# Workshop: a nanobody against a VapC family toxin

The target is a type II toxin-antitoxin system VapC family toxin from Cyanophyceae.

Target sequence: MSHKKAYIDSGVLITAFQGIQSASIKAYQILNDENRQFASSRFVQLEVLPKATFNKQQEEIEFYETFFLAVNYWATDLEKIIQNAHEIAGTYGLAAMDALHVAAALQIRPLA

Starting nanobody, the first template, with both chains numbered sequentially: EVQLVESGGGLVQAGGSLRLSCVASGITDPIYFMAWYRQPPGNERDWVATILARLTSYADSVKGRFTVSRDNAKNTLYLQMNSLEPEDTATYYCWDYQNKIWGQGTLVTVSS

Structure prediction before any mutation:
């Protein structure tokens, strides 16, 4: 049985860390799904780690680092991601970071 | 009123094993992000291991010797400690990142 690849963006990680009761249930379900293998990118790291570091939020850093250590697939061709994000944002009217995440996810080609 | 109670600490000879438990009570939502920390006598509290849903991570000093796990049905976090060394002597605390609470701690003493 093949595992589904899931690109986890910054919003899911931030919501899960904040522990807001209603919003965190969906984030928990995604992170706890044993049938999923996780994908990410350095764009997600850039969105979540520097702010937590500047604010000296050690627990928040540990949360993100634990997730990143468990990532199975990294979208690493950054130049191609940026090129594709330009086209995606132009085609679908996405903001820049949303387009980068979509482009990174497509580079991984998640099955779910 | 989530509460965390650790147990399983004690005196053990070097090379021995212990299994710590952290039982959570008063839970209204699933707890999926927890950690073990330890505080050696006269020192700061150090990170030991983290569990994030099904994902685990470990401090370098304990990799291969300690294993963190969860029993969701019992709302219990475990730390299996093998090949114990005198440097592992500390009070061990569980930490709930979602509810931002510590347990009261359980003392582990490893004699040479």
């Amino acid at each position: 049985m093949s595992h589904k690849k899931a690109y986890i963006d910054s919003g899911v990680l931030i919501t899960a860390f904040q522990g807001i009761q209603s919003a965190s249930i969906k984030a928990y379900q995604i992170l706890n799904d044993e049938n999923r293998q996780f994908a990410s990118s350095r764009f997600v790291q850039l969105e979540v780690l520097p702010k937590a570091t500047f604010n000296k939020q050690q627990e928040e850093i540990e949360f993100y680092e634990t997730f990143f250590l468990a990532v199975n697939y990294w979208a690493t061709d950054l130049e191609k991601i940026i090129q594709n994000a330009h086209e995606i944002a132009g085609t679908y009217g996405l903001a820049a970071m949303d387009a980068l995440h979509v482009a990174a996810a497509l580079q991984i080609r998640p099955l779910a | 009123e989530v509460q965390l109670v650790e147990s399983g600490g004690g005196l053990v000879q070097a090379g021995g094993s212990l299994r710590l438990s952290c039982v959570a009570s008063g839970i209204t939502d699933p707890i999926y992000f927890m950690a073990w920390y330890r505080q050696p006598p006269g020192n700061e509290r150090d990170w030991v291991a983290t569990i994030l849903a099904r994902l685990t991570s470990y401090a370098d000093s304990v990799k291969g010797r300690f294993t963190v796990s969860r029993d969701n049905a019992k709302n219990t976090l475990y730390l299996q400690m093998n090949s114990l060394e005198p440097e592992d002597t500390a009070t061990y605390y569980c930490w709930d990142y979602q509810n931002k609470i510590w347990g009261q701690g359980t003392l582990v003493t490893v004699s040479s």

Every structure and every outcome below is computed; no one has measured how tightly any of these designs binds.

## CDR2 and the tip of CDR3

Q: Would you be able to tell me whether L52→F damages the interface between this binder and the target?

A: Yes, binding is predicted to suffer, so the template stays as it is. L52 sits in CDR2, where it packs against F63 and T66 on the target. With F in its place, the model no longer settles on a placement it can stand behind, so the new contacts can't be read. A plausible reason is size: the larger aromatic ring may not fit the space that L fills.

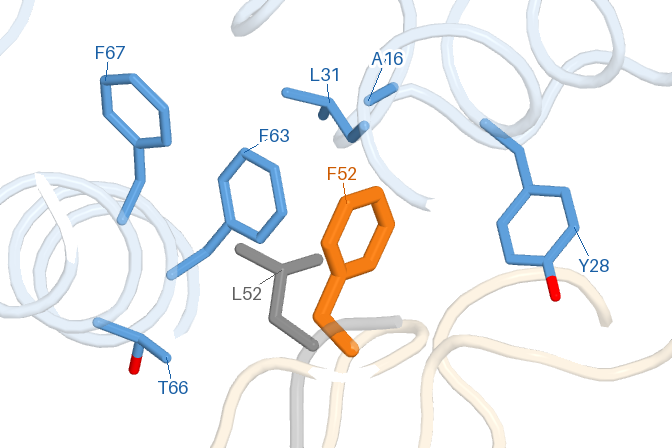
The L52→F mutation near target residues F63 and T66, with the old side chain in gray, the new one in orange and the target's residues in blue. The close-ups each come from a single predicted structure, whose polar contacts are dashed; some don't hold up in repeat predictions, and the text doesn't count them.

Q: I need a binder at least as good as the template. Does the R54→H variant clear that bar?

A: Yes, and it is predicted to surpass it, so H54 enters the template. In CDR2, R54 packs on the target's N32, E34 and F38 and hydrogen-bonds to the backbone of D33 and R36. H54 keeps only the packing on E34. The gain therefore doesn't come from more contacts at this position. The whole pose shifts, and binder residue Y97 now packs on F17 and F63 of the target. That new packing may be what pays, though the contacts don't prove it.

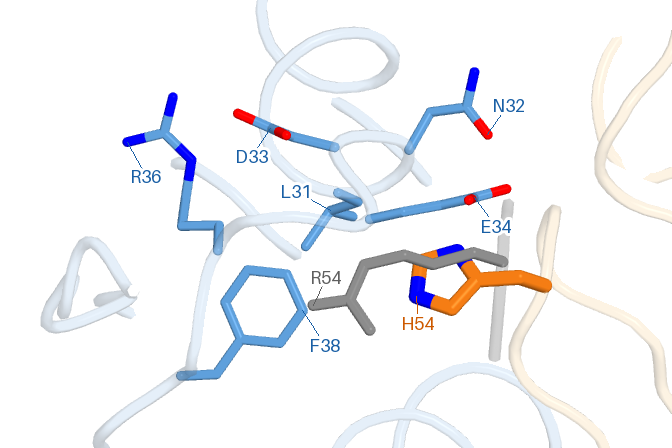
The R54→H mutation beside target residues N32, D33, E34 and F38.

Q: Does K100→N sacrifice binding strength?

A: Yes, a large loss of strength is predicted, and the template is unchanged. K100, in CDR3, packs on the target's F17 and hydrogen-bonds to the backbone of F17 and Q18. The N100 variant yields no placement reliable enough to interpret. N is shorter than K and carries no charge, so it probably can't reach what the long K side chain reaches.

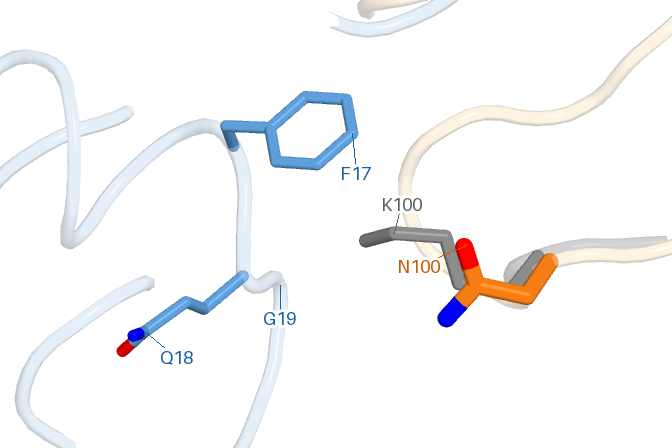
The K100→N mutation near target residues F17, Q18 and G19, with the variant laid onto the earlier design's pose.

## CDR1 and its neighbours

Q: Would you be able to tell me whether F33→Y damages the interface?

A: No, it is predicted to improve binding, and Y33 joins the template. In CDR1, F33 packs on Y28, L31 and F63 of the target. Y33 still packs on Y28 and F63, swaps L31 for N32, and adds a hydrogen bond to N32. The likely reason is that Y keeps the aromatic ring while its hydroxyl gives polar N32 a partner.

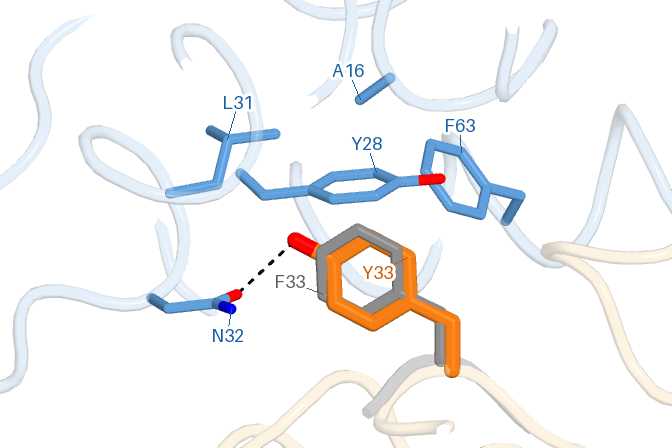
The F33→Y mutation among target residues Y28, L31, N32 and F63.

Q: I need a binder at least as good as the template. Does the variant with Y32→N, A53→H and Y97→R together clear that bar?

A: No, it is predicted to fall far short, and the template stays. Y32 in CDR1 has only a marginal contact with the target's N32, and A53 in CDR2 packs on that same residue. Y97 in CDR3 does much more: it packs on F17, E59 and F63 and hydrogen-bonds to the backbone of E59. None of the three replacements can be placed with confidence. Losing the aromatic ring at 97 may weigh most, but the mutations come together, so the blame can't be divided.

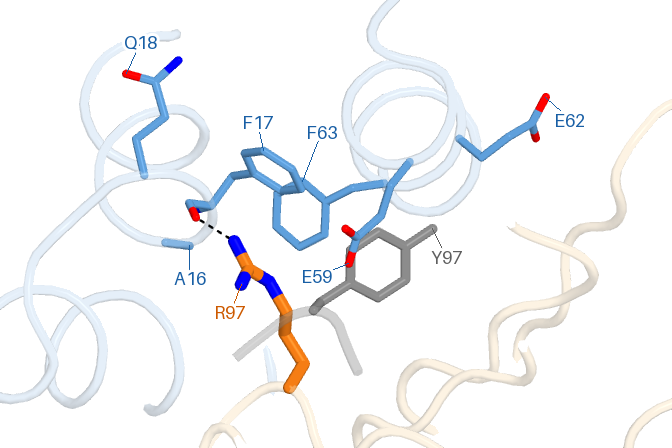
The Y97→R mutation near target residues F17, E59, E62 and F63.

Q: Does combining Y32→Q with L52→T sacrifice binding strength?

A: No, strength is predicted to improve, and both mutations are carried forward. Q32 packs on the target's N32, where Y32 had little contact. T52 gives up the packing that L52 had on F63 and T66, keeping only a light contact with T66. Nearby, Y33 trades its bond to N32 for one to the backbone of F63, and the backbones of framework residues R45 and W47 bond to Q58. Polar Q beside polar N32 is a reasonable match, but the pair isn't separated, so neither mutation can claim the gain.

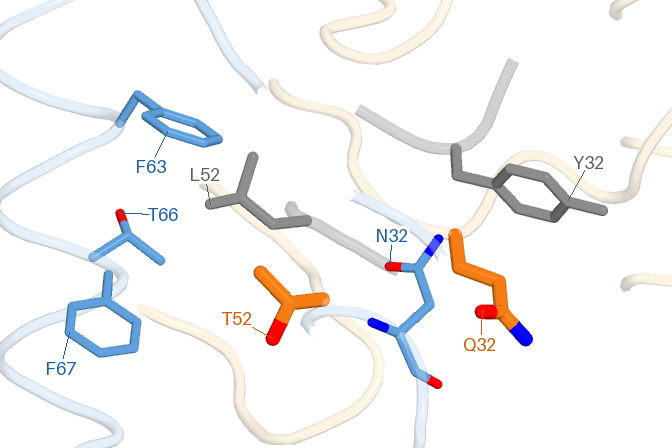
The Y32→Q and L52→T mutations, with target residues N32, F63, T66 and F67.

## CDR3, then CDR1 with CDR2

Q: Would you be able to tell me whether Y97→L damages the interface?

A: Yes, binding is predicted to suffer badly, and the template is kept. Y97 packs on the target's F17, E59 and F63, its side chain bonds to the backbone of E59, and its own backbone bonds to Y28. L97 retains just a faint contact with Y28, and the pose moves. Y33 also loses its bond to the backbone of F63. L is greasy but has neither an aromatic ring nor a hydroxyl, which probably explains much of the loss.

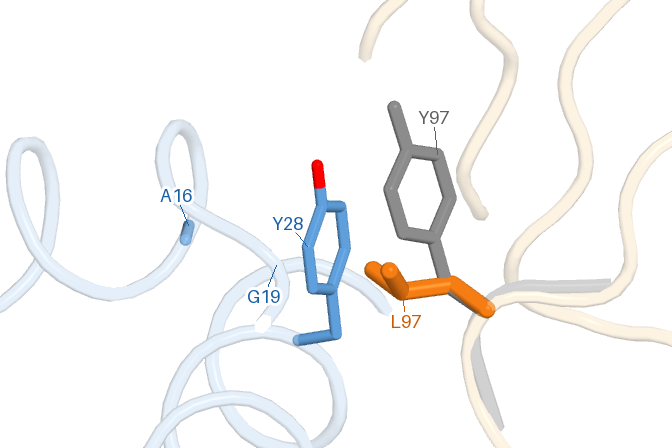
The Y97→L mutation near target residues A16, G19 and Y28, with the old binder laid onto the new pose.

Q: I need a binder at least as good as the template. Does the variant with Y33→F, T56→A and S57→R clear that bar?

A: Yes, and it is predicted to surpass it, so all three mutations enter the template. F33 still packs on Y28 and F63 and adds T66, while giving up the hydrogen bond to the backbone of F63. Position 56, in CDR2, has no steady contact before or after. The striking change is at 57, also in CDR2: S57 only grazes T66 and L69, whereas R57 forms a salt bridge with E62, bonds to T66 and packs on E65, T66 and L69. Opposite charges meeting at E62 likely help, although the three mutations are never tested apart.

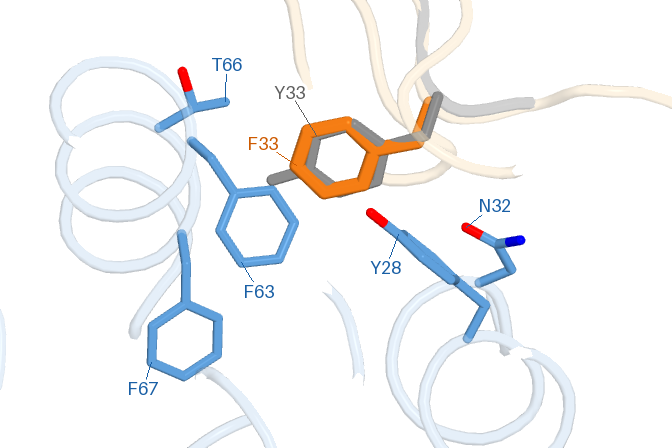
The Y33→F mutation among target residues Y28, F63, T66 and F67.

Q: Does the combination of F33→D, H54→F and K100→R sacrifice binding strength?

A: Yes, a large loss is predicted, and the template doesn't change. F33 packs on Y28, F63 and T66. H54 packs on E34 and F38 and bonds to the backbone of D33. K100 packs on F17 and bonds to S24 and to the backbone of A16 and G19. No replacement has a dependable placement. A charged D where F33 met the aromatic faces of Y28 and F63 is a likely problem, but the combination hides each mutation's share.

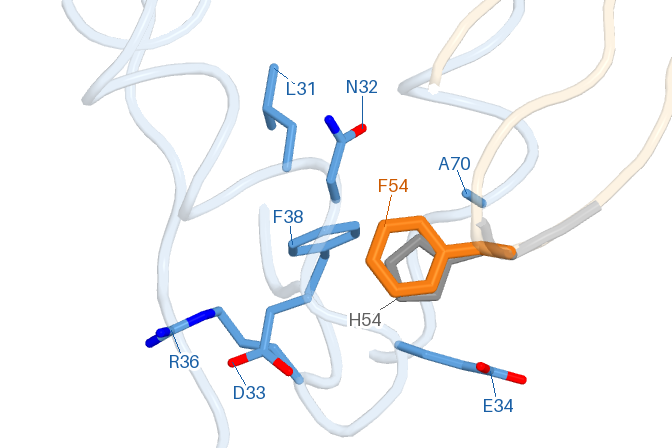
The H54→F mutation near target residues N32, D33, E34 and F38, with the variant laid onto the earlier design's pose.

## CDR2 and CDR3 side by side

Q: Would you be able to tell me whether L55→F damages the interface?

A: Yes, binding is predicted to suffer, and L55 remains in the template. L55, in CDR2, packs on the target's L69 and A70. F55 keeps both and adds T66, so at its own position it looks like a gain. Elsewhere, however, T50 stops packing on T66, and K100 loses its bond to the backbone of G19. The bulkier ring may be crowding its neighbour T50 away from T66.

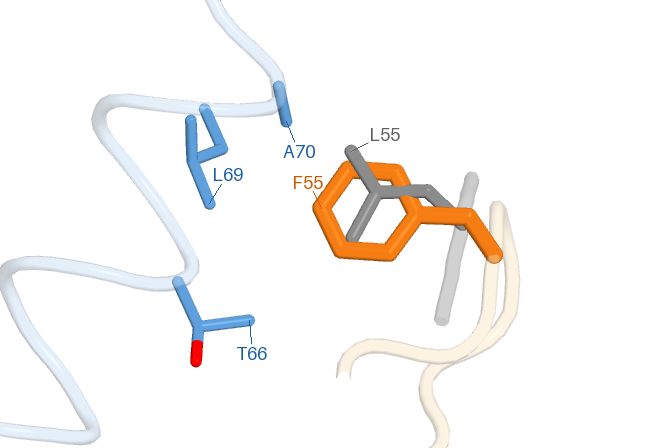
The L55→F mutation beside target residues T66, L69 and A70.

Q: I need a binder at least as good as the template. Does the Y97→K variant clear that bar?

A: No, it is predicted to fall far short, and the template holds its place. Y97 still has its packing on F17, E59 and F63, its side-chain bond to the backbone of E59 and its backbone bond to Y28. The model can't place K97 convincingly. K is long and positively charged, and E59 is negative, yet that attraction evidently doesn't rescue the variant. The missing aromatic ring is the likelier issue.

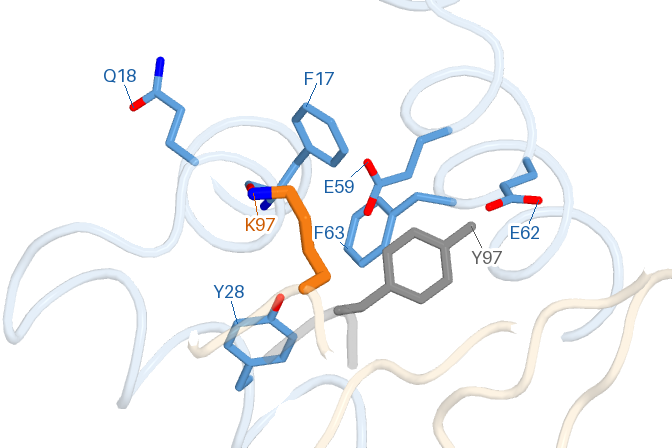
The Y97→K mutation near target residues F17, Y28, E59 and F63.

Q: Does T52→L sacrifice binding strength?

A: Yes, a large loss is predicted, and the template keeps T52. T52 has only a light contact with the target's T66. L52 brushes L31, T66, F67 and A70, but firmly packs on none of them. Meanwhile Y37 loses its packing on Q58, A53 its packing on N32, and H54 its bond to the backbone of D33. The larger side chain probably disturbs its surroundings more than its own weak contacts repay.

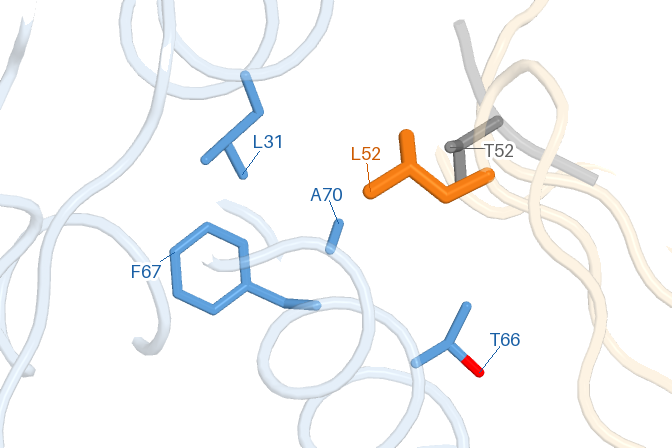
The T52→L mutation near target residues L31, T66, F67 and A70.

Q: Would you be able to tell me whether T52→H and R57→H together damage the interface?

A: Yes, binding is predicted to suffer severely, and the template is untouched. H52 actually gains hydrogen bonds, to N32 and to the backbone of L31. H57, by contrast, keeps the packing on E65 and L69 but loses R57's salt bridge with E62 and its contacts with T66. A53 and H54 also lose contacts with N32 and D33. Losing the salt bridge is a likely cost, though the two mutations can't be untangled.

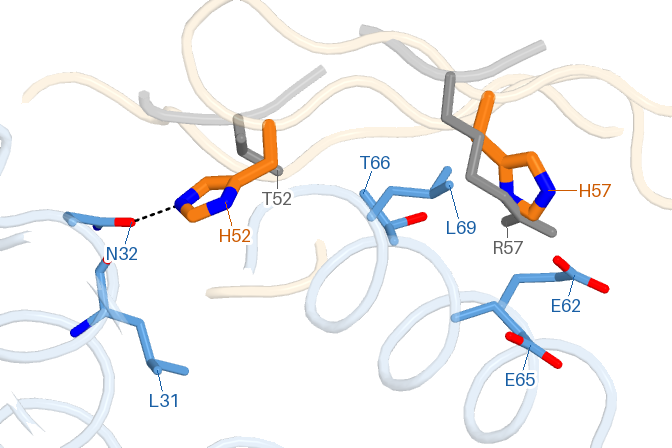
The T52→H and R57→H mutations, with target residues L31, N32, E62, E65, T66 and L69.

Q: I need a binder at least as good as the template. Does the variant with T50→F, R57→A and K100→H clear that bar?

A: No, it is predicted to fall far short, and the template carries on. T50, in CDR2, packs on T66; R57 has its salt bridge with E62; K100 holds F17, S24 and the backbone of A16 and G19. None of the new side chains can be placed reliably. A at 57 certainly can't form a salt bridge, and H at 100 is shorter than K. Either could contribute, and so could T50→F.

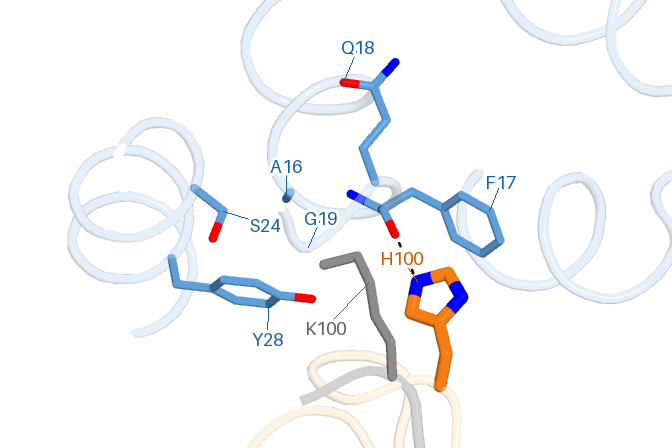
The K100→H mutation near target residues A16, F17, G19 and S24.

Q: Does pairing W95→Y with Y97→E sacrifice binding strength?

A: Yes, a large loss is predicted, and the template stays put. At 95, in CDR3, W and Y alike make only slight contact with E59. At 97, E still packs on F17 and F63 but loses E59 and Y28, and K100 drops its bonds to S24 and to the backbone of A16 and G19. A negative E facing the negative E59 is probably unwelcome, though the pair is tested only together.

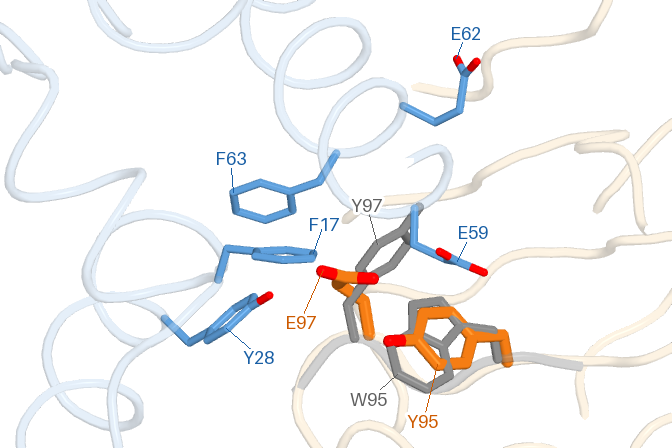
The W95→Y and Y97→E mutations near target residues F17, Y28, E59 and F63.

## CDR1 and CDR3

Q: Would you be able to tell me whether F33→L damages the interface?

A: Yes, binding is predicted to suffer, and F33 remains in the template. L33 still packs on Y28 and F63 but loses T66. Y97 and K100 also lose bonds to the backbone of E59, A16 and G19, only partly offset by a new K100 bond to the backbone of F17 and by W95 packing on E59. L is smaller than F and isn't aromatic, so it likely fills this spot less well.

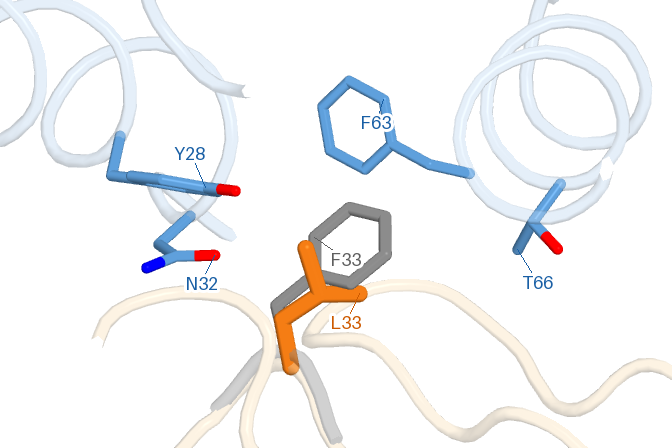
The F33→L mutation among target residues Y28, F63 and T66.

Q: I need a binder at least as good as the template. Does the Y97→F variant clear that bar?

A: No, it is predicted to fall far short, and the template is retained. This mutation removes only the hydroxyl of Y97 and keeps the ring. Without it, the side chain can't make its hydrogen bond to the backbone of E59, which is the likeliest reason for the loss. F97 itself has no trustworthy placement, so its remaining contacts are unknown.

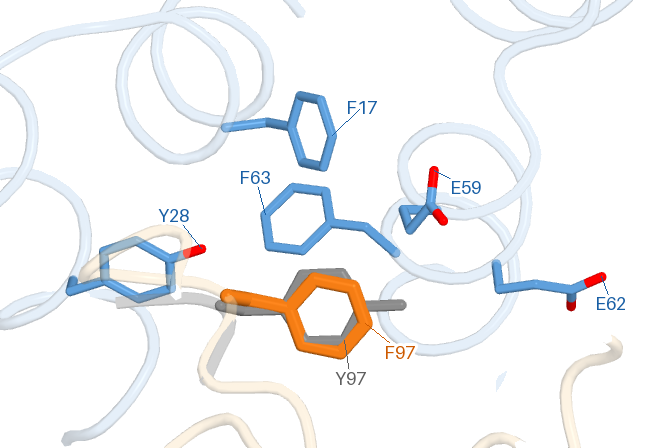
The Y97→F mutation near target residues F17, Y28, E59 and F63, with the variant laid onto the earlier design's pose.

## The whole interface

The best design overall is the template formed when Y33→F, T56→A and S57→R came in together. It is predicted to be far better than the starting nanobody, from which it differs by Y32→Q, L52→T, R54→H, T56→A and S57→R.

Final design: EVQLVESGGGLVQAGGSLRLSCVASGITDPIQFMAWYRQPPGNERDWVATITAHLARYADSVKGRFTVSRDNAKNTLYLQMNSLEPEDTATYYCWDYQNKIWGQGTLVTVSS

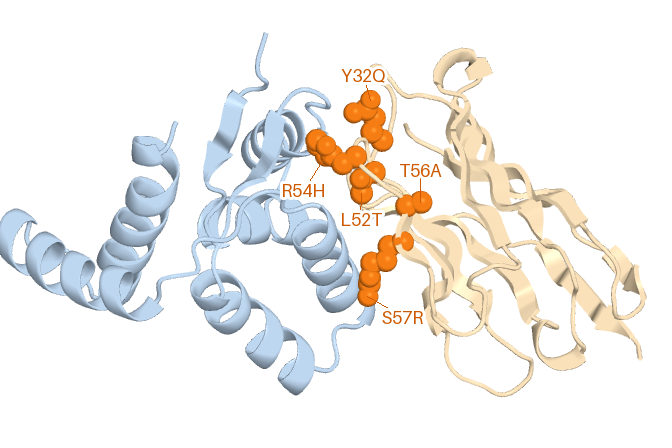
The whole final complex, with the target in pale blue, the binder in pale orange and the side chains that differ from the start as orange spheres.

## What this target wants from a binder

The predictions favor Y at 97 above all. Its ring meets F17, E59 and F63, and its hydroxyl reaches the backbone of E59. L, K and F each fail badly alone, and R and E fail in combinations.

At 100, they favor a long, positive K reaching F17, S24 and nearby backbone. N is much worse alone; R and H appear only in losing combinations.

Position 33 wants an aromatic side chain against Y28 and F63. F and Y both serve, L is worse, and D loses in company.

In CDR2, R57 offers E62 an opposite charge, and both combinations that remove it lose heavily, though it is never tested alone. H54 improves on R54, for reasons the contacts leave partly open. At 52, small T is favored over L in the later template, and F at either 52 or 55 is best avoided. Q32 suits N32, but its benefit is never separated from that of T52.